Designing a nanobody against a GIY-YIG domain-containing protein

Target sequence: MPFFCYIVECSDGTFYTGWTTDPPRREKQHNAGKGARYTSTRRPVKLVYLEEQPDKISALKRELAIKALKREQKKKLIGK

Starting nanobody sequence: QVQLVESGGGLVQAGGSLRLSCGASGTSFKFITWGWYRQASGKQRELVASIVNYTPTFYADSVKGRFTISRDNAKNTVYLQMNSLKPEDTAVYYCKATIFDGDTLKSYWGQGTQVTVSS

Co-folded model of the target and the binder:
């Protein structure tokens, strides 16, 4: 079962970072208002970044590392 | 249709180096993440290294400091530079690409390349 870290771009242009085992399903959850409080008020959101990690622990550590990046660093990671 | 082809495997003495390549053919994709996996005889396939765009995103503890994943700027090609090789690195190495087409997540695997490290 693959684990993913992802970034969505929110309607206000801000980024939200998470982890999931099913990125397409998670995007739909966010857009249905069933994802996170931050994204529910900034819909629609769009997946802009995806990376695979080998297990949940690695995904959680990587999620925290990505969350700590400044906006310009996140843009570079996304390839904007 | 995405097709992945690995190359660069072979027989090498312990302490030696090899560089694996994975070339991809295919159309534009919304996202792409690349990984090198390996499977030793009798063991489960394990992620060795991964990269998104030009940023490495994972290395297995057993290869940190010895292996480097990278991408060619102008190509759909990913590399694995393997230095200070050990007999424990003997495995079939697989390239994997994970693609999102806007609706469905799909993974593609190469056929694998054998790396054998002799003592």
């Amino acid at each position: 079962m693959p684990f993913f870290c992802y970034i969505v771009e929110c309607s206000d242009g801000t980024f939200y970072t998470g982890w999931t085992t099913d990125p397409p399903r998670r995007e739909k959850q966010h857009n249905a208002g069933k994802g996170a409080r931050y994204t529910s008020t900034r819909r629609p959101v769009k997946l802009v970044y995806l990376e695979e990690q080998p297990d949940k622990i690695s995904a959680l550590k990587r999620e925290l590392a990505i969350k700590a990046l400044k906006r310009e660093q996140k843009k570079k990671l996304i390839g904007k | 249709q995405v097709q992945l082809v690995e190359s660069g495997g072979g027989l090498v003495q312990a302490g030696g180096s090899l560089r694996l390549s994975c070339g991809a053919s295919g159309t534009s994709f919304k996202f792409i993440t690349w990984g090198w996996y390996r499977q030793a005889s009798g063991k489960q396939r394990e992620l060795v290294a991964s990269i998104v765009n030009y940023t490495p995103t994972f290395y297995a503890d057993s290869v940190k400091g010895r292996f480097t994943i990278s991408r060619d700027n102008a190509k759909n090609t990913v590399y694995l530079q393997m230095n200070s090789l050990k007999p424990e690195d003997t495995a079939v190495y697989y390239c994997k690409a994970t693609i999102f087409d806007g609706d469905t997540l799909k993974s593609y695997w190469g056929q694998g390349t054998q790396v054998t490290v002799s003592s």

The target site centered on strand residues Leu47 to Gln53 and Phe4, flanked by Pro54 and the helical residues Pro23, Pro24, Leu77 and Ile78. The binder's CDR1 and CDR2 lay along the strand, while CDR3 reached Phe4 and the helical prolines. Target Glu52 met binder Tyr37, Lys96 and Thr98.

Numbering runs sequentially along each chain, not by an antibody scheme. All structures and binding effects were computed, and none was tested experimentally.

Variant 1. Introducing Pro56→Tyr into the binder's CDR2 greatly lowered its predicted affinity. The proline had made no lasting target contact, and with tyrosine no reliable binding pose emerged. The large ring may not have fitted the loop as it then stood. The edit was dropped.

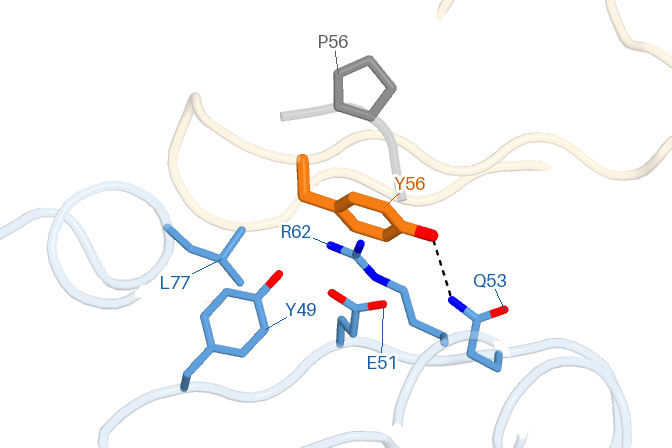
Pro56→Tyr near target Tyr49, Glu51 and Arg62, with the old side chain gray, the new one orange and target residues blue. In every panel, a dashed line is a polar contact in that particular model; the description keeps to bonds found in a majority of the models.

Variant 2. Between the starting design and the CDR2 variant Tyr54→Thr, the better predicted binder was the variant. Neither side chain touched the target consistently, so the contacts did not explain the gain. Thr54 was carried forward.

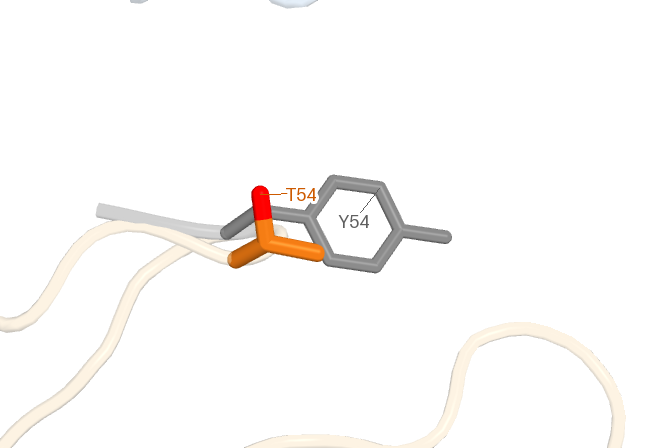
Tyr54→Thr, with no target residue close enough to draw.

Variant 3. Consider Phe31→Ile in CDR1, which badly hurt predicted binding. The ring had rested against target Leu47, Val48 and Tyr49, whereas isoleucine held no stable contact. Binder Ile32 and Leu105 picked up target Leu50, but binder Thr98 lost target Phe4. Hydrophobicity alone apparently could not replace the ring's reach and flat face, and Phe31 stayed.

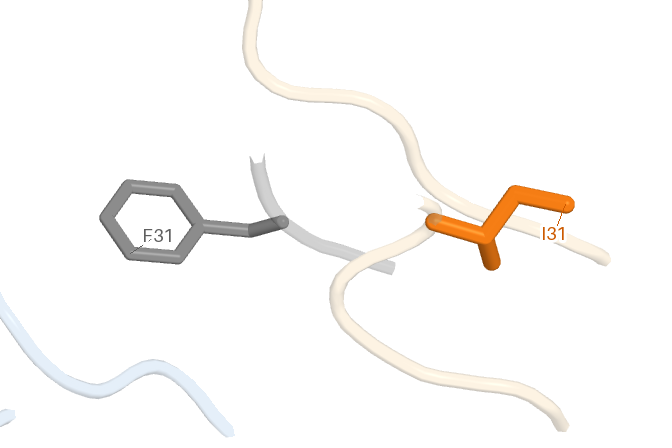
Phe31→Ile, with the old binder overlaid on the new pose and no target residue close enough to draw.

Variant 4. Introducing Pro56→Tyr again, now alongside Thr54, sharply reduced predicted affinity. Once more, a proline without regular contacts gave way to a tyrosine that could not be placed with confidence. The smaller residue at 54 had not rescued it, and the edit was discarded.

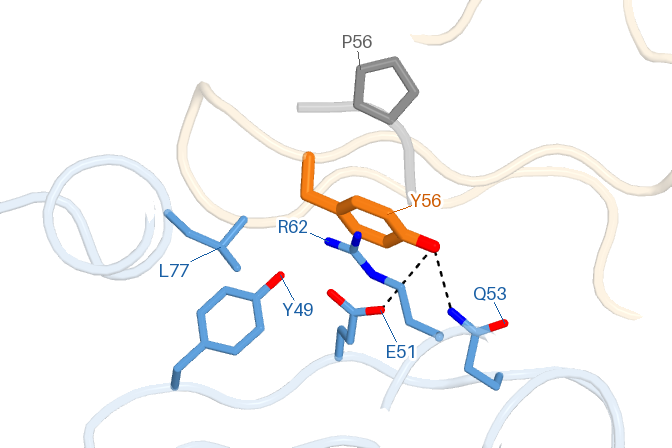
Pro56→Tyr near target Glu51, Gln53 and Arg62.

Variant 5. Against a variant combining Pro56→Tyr with Phe100→Leu in CDR3, the best design so far was predicted to bind far better. Binder Phe100 had covered target Pro24, Leu47 and Leu50, and the variant had no dependable pose. Since Tyr56 alone had already done this, little could be learned about leucine. Neither edit was kept.

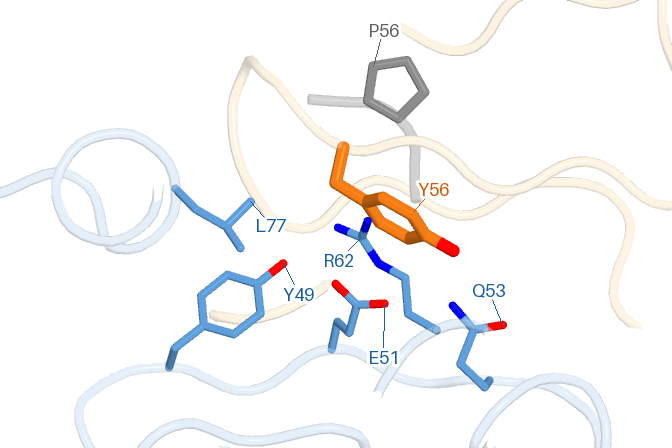
Pro56→Tyr near target Tyr49, Glu51 and Arg62, with the variant overlaid on the earlier pose.

Variant 6. Take Phe31→Val with Val52→Trp, a pair that severely weakened predicted binding and left the pose uncertain. Shrinking binder Phe31 may have uncovered target Leu47 to Tyr49, while tryptophan may have crowded target Tyr49 and Glu51, where Val52 had sat. The two effects could not be separated, and both edits were dropped.

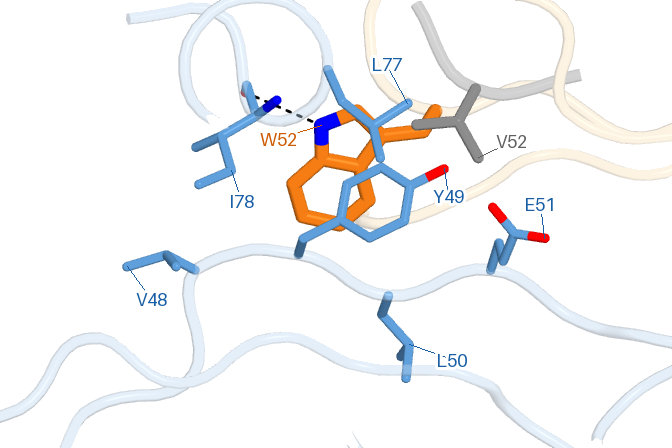
Val52→Trp beside target Tyr49, Leu50 and Glu51.

Variant 7. Introducing Val52→Ser together with Pro56→Tyr raised predicted affinity. Serine preserved valine's packing against target Tyr49 and Glu51 and added a hydrogen bond to Tyr49. Binder Tyr56 now lay against target Glu51 and Arg62. Binder Thr33 gained target Leu50, and Asn53 gained Tyr49 and a hydrogen bond to the Val48 backbone, although binder Thr57 lost Glu51 and Gln53.

Only Ser52 distinguished this design from variant 4, suggesting that a small polar neighbor let the loop accommodate tyrosine. Serine was never tested without Tyr56, and both were carried forward.

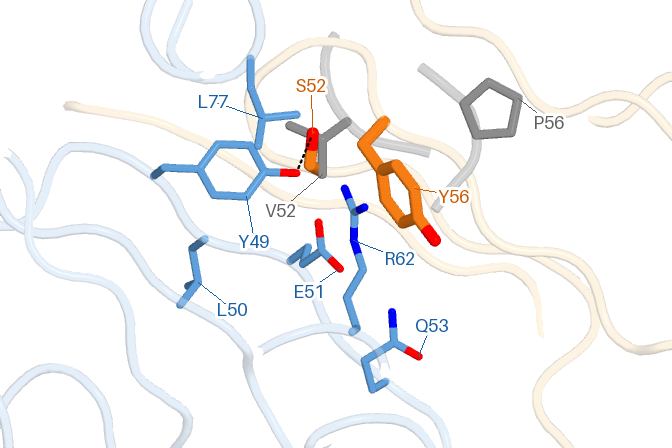
Val52→Ser and Pro56→Tyr with target Tyr49, Glu51 and Arg62.

Variant 8. Compared with the variant carrying Thr54→Leu and Phe100→Leu, the best design so far was much the stronger predicted binder. By now binder Thr54 had engaged the target, hydrogen bonding to the Leu77 backbone and touching Ile78. Leucine has no hydroxyl for that bond, and at 100 it offered less surface than the ring to target Pro24 and Leu47. Either change might explain the lack of a credible pose, and neither was retained.

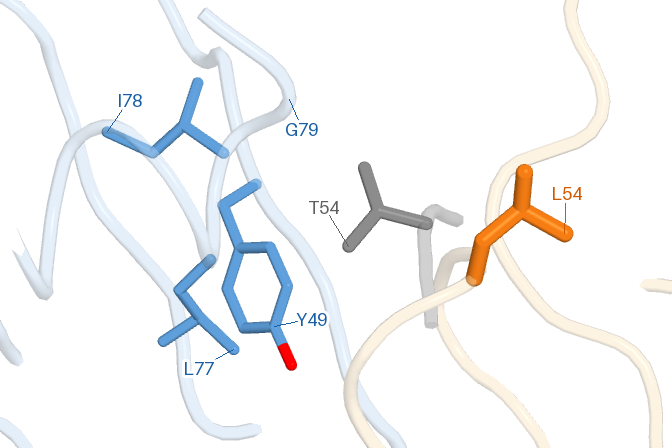
Thr54→Leu near target Leu77 and Ile78, with the variant overlaid on the earlier pose.

Variant 9. Next came Ser52→Thr with Thr54→Val, which greatly hurt predicted binding. No trustworthy pose was found. Threonine added a methyl group beside target Tyr49 and Glu51, while valine kept the shape of Thr54 but lacked a hydroxyl for the target's Leu77 backbone. Even small changes seemed to matter here, though either could have been responsible. Both were dropped.

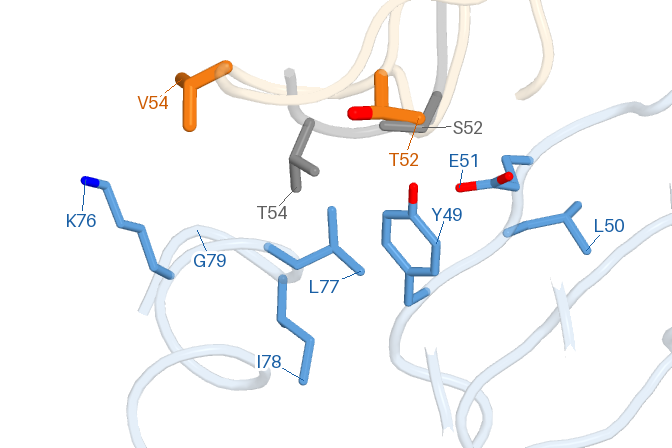
Ser52→Thr and Thr54→Val with target Tyr49, Glu51, Leu77 and Ile78.

Variant 10. Introducing Thr54→Arg and, in CDR3, Thr104→Ile cut predicted affinity steeply. Arginine leaned on target Tyr49 and Ile78 but gave up the hydrogen bond to Leu77. Thr104 had only grazed target Pro24, and isoleucine found no lasting partner. Binder Asn53 also lost its bond to target Val48, and binder Leu105 lost Phe4. The new packing probably did not repay these losses, and the pair was set aside.

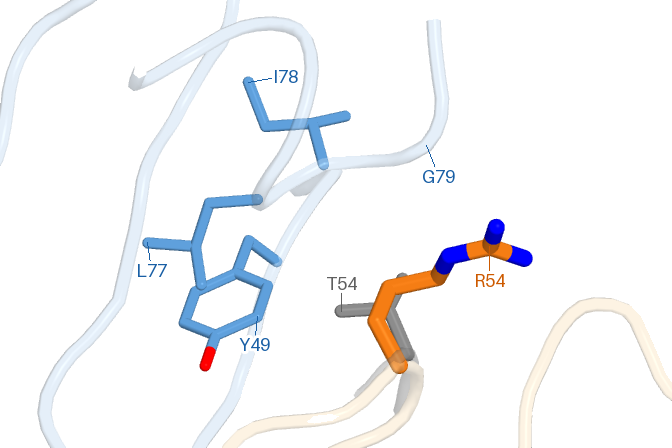
Thr54→Arg beside target Tyr49, Leu77 and Ile78.

Variant 11. Between the best design so far and the CDR3 variant Thr98→Asn, predicted binding favored the variant. Threonine still touched target Phe4 but no longer had its original hydrogen bond to Glu52. Asparagine made both contacts, plausibly because its amide reached farther toward the carboxylate. Asn98 was carried forward.

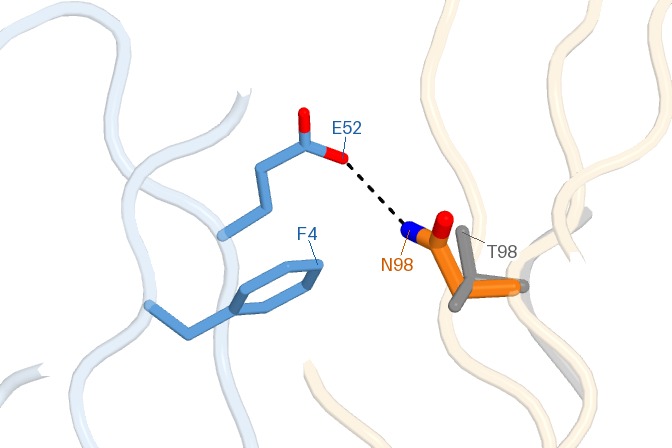
Thr98→Asn with target Phe4 and Glu52.

Variant 12. Consider Phe31→Val with Asn53→Ile, which strongly impaired predicted binding and gave no reliable pose. Binder Phe31 had been touching target Leu50. Binder Asn53 had rested on target Tyr49 and bonded to the Leu50 backbone through both its main chain and its side chain, the latter impossible for isoleucine. The pair removed a ring and a polar anchor at once, and was discarded.

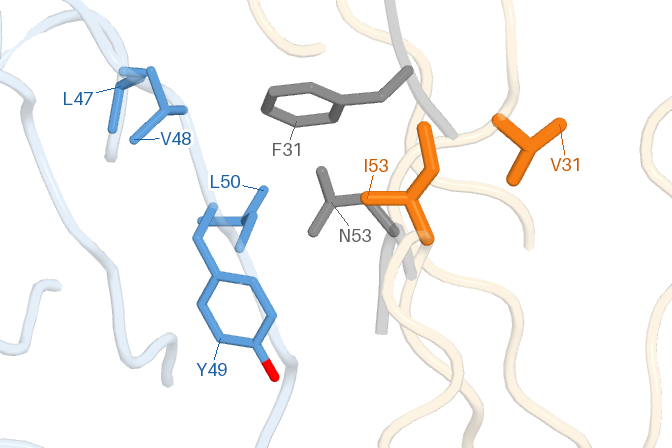
Asn53→Ile and Phe31→Val along target Leu47 to Leu50, with the variant overlaid on the earlier pose.

Variant 13. Introducing Ser52→Thr with Thr54→Arg greatly lowered predicted affinity. The original residues had hydrogen bonded to target Tyr49 and Leu77, respectively, whereas the variant could not be placed convincingly. Added bulk may have disturbed both bonds, but neither edit was ever tested alone. Both were dropped.

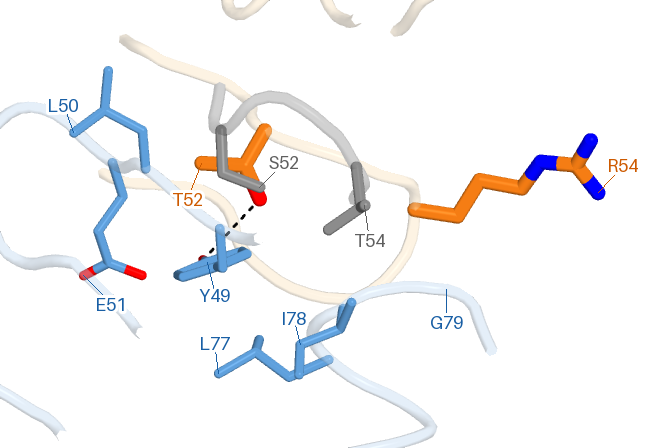
Ser52→Thr and Thr54→Arg near target Tyr49, Glu51 and Leu77.

Variant 14. Against the CDR3 variant with Phe100→Pro and Asp103→Glu, the best design so far was by far the better predicted binder. Binder Phe100 had covered target Pro24 and Leu47, with Asp103 brushing Pro24 and Lys28. The variant adopted another pose, with Pro100 against target Gln53 and Pro54 and the Glu103 backbone bonded to Arg62. Losing the ring or constraining the loop may have displaced it. Neither edit was kept.

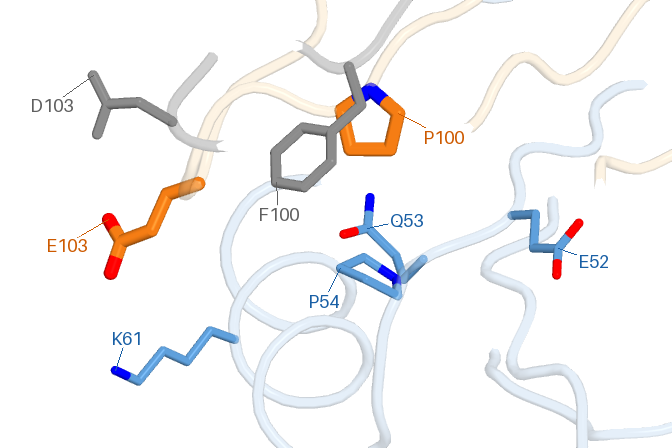
Phe100→Pro and Asp103→Glu near target Gln53, Pro54 and Lys61, with the old binder overlaid on the new pose.

Variant 15. Take Phe58→Ala in CDR2 with Ile99→Gln in CDR3, which together helped predicted binding. Binder Phe58 had pressed on target Pro54, while alanine only skimmed Glu52 and Gln53. Position 99 had no persistent contact before or after. The binder's framework Leu47 gained target Glu52 and Gln53, and binder Phe31 regained Tyr49. Removing the ring may have allowed a closer fit, although a contribution from glutamine could not be excluded. Both were carried forward.

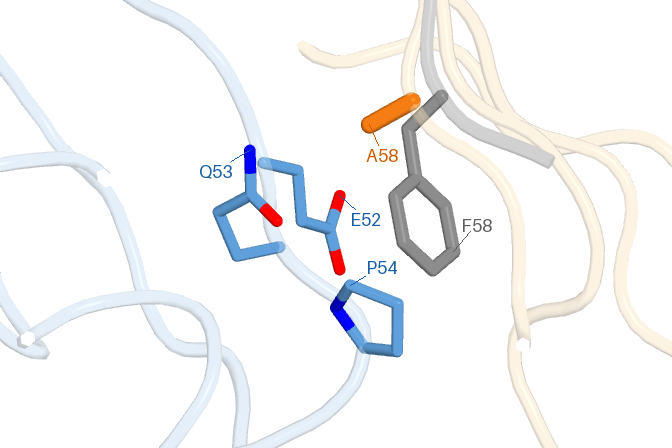
Phe58→Ala beside target Glu52, Gln53 and Pro54.

Variant 16. Introducing Ser52→Arg and Asn98→Arg sharply lowered predicted affinity and left no dependable pose. The original residues had sat by target Glu51 and Glu52, respectively, so positive charges might have seemed suitable. Arginine was probably too long for one or both positions, where short side chains had bonded to target Tyr49 and Glu52. The pair was dropped.

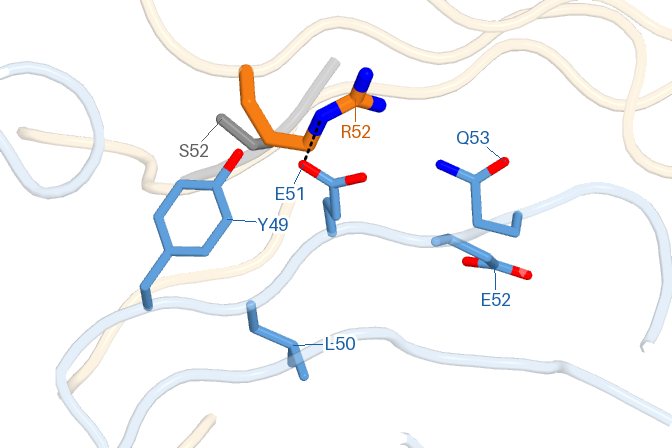
Ser52→Arg near target Tyr49, Glu51 and Glu52.

The best design overall was variant 15, predicted to bind far better than the start, with a confidently modeled interface. It carried Val52→Ser, Tyr54→Thr, Pro56→Tyr, Phe58→Ala, Thr98→Asn and Ile99→Gln.

Final sequence: QVQLVESGGGLVQAGGSLRLSCGASGTSFKFITWGWYRQASGKQRELVASISNTTYTAYADSVKGRFTISRDNAKNTVYLQMNSLKPEDTAVYYCKANQFDGDTLKSYWGQGTQVTVSS

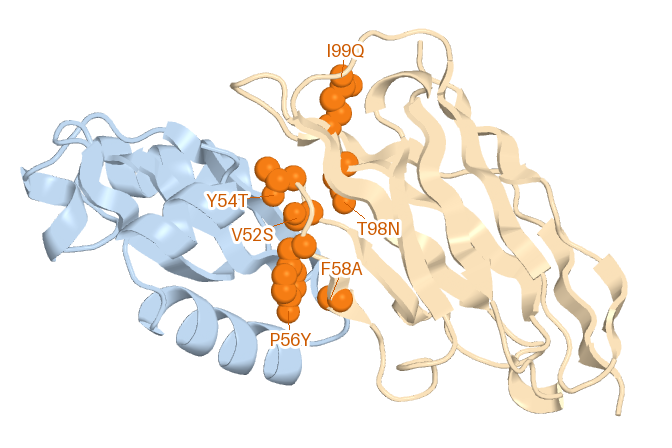
The final complex, with the target pale blue, the binder pale orange and side chains that differ from the start as orange spheres.

For this target, the predictions favored broad hydrophobic cover: binder Phe31 over target Leu47 to Leu50, Phe100 over Pro24 and Leu47, and Leu105 over Phe4, Pro23, Pro24 and Leu50. In CDR2 they favored short polar side chains, with binder Ser52 bonding to target Tyr49, Asn53 to the Val48 and Leu50 backbone, and Thr54 to the Leu77 backbone. Binder Tyr56 suited target Glu51, Arg62 and Leu77, but was favored only alongside Ser52. Target Glu52 was held by binder Tyr37, Ser50, Lys96 and Asn98, while binder Asp103 formed a salt bridge with target Lys28. Alanine at binder position 58 was favored together with Gln99.

The predictions argued against removing the ring at binder position 31. On the weaker evidence of paired edits, they also disfavored replacing Phe100, putting bulkier or nonpolar residues at 52 to 54, and using arginine at 52 and 98 to reach the target's glutamates.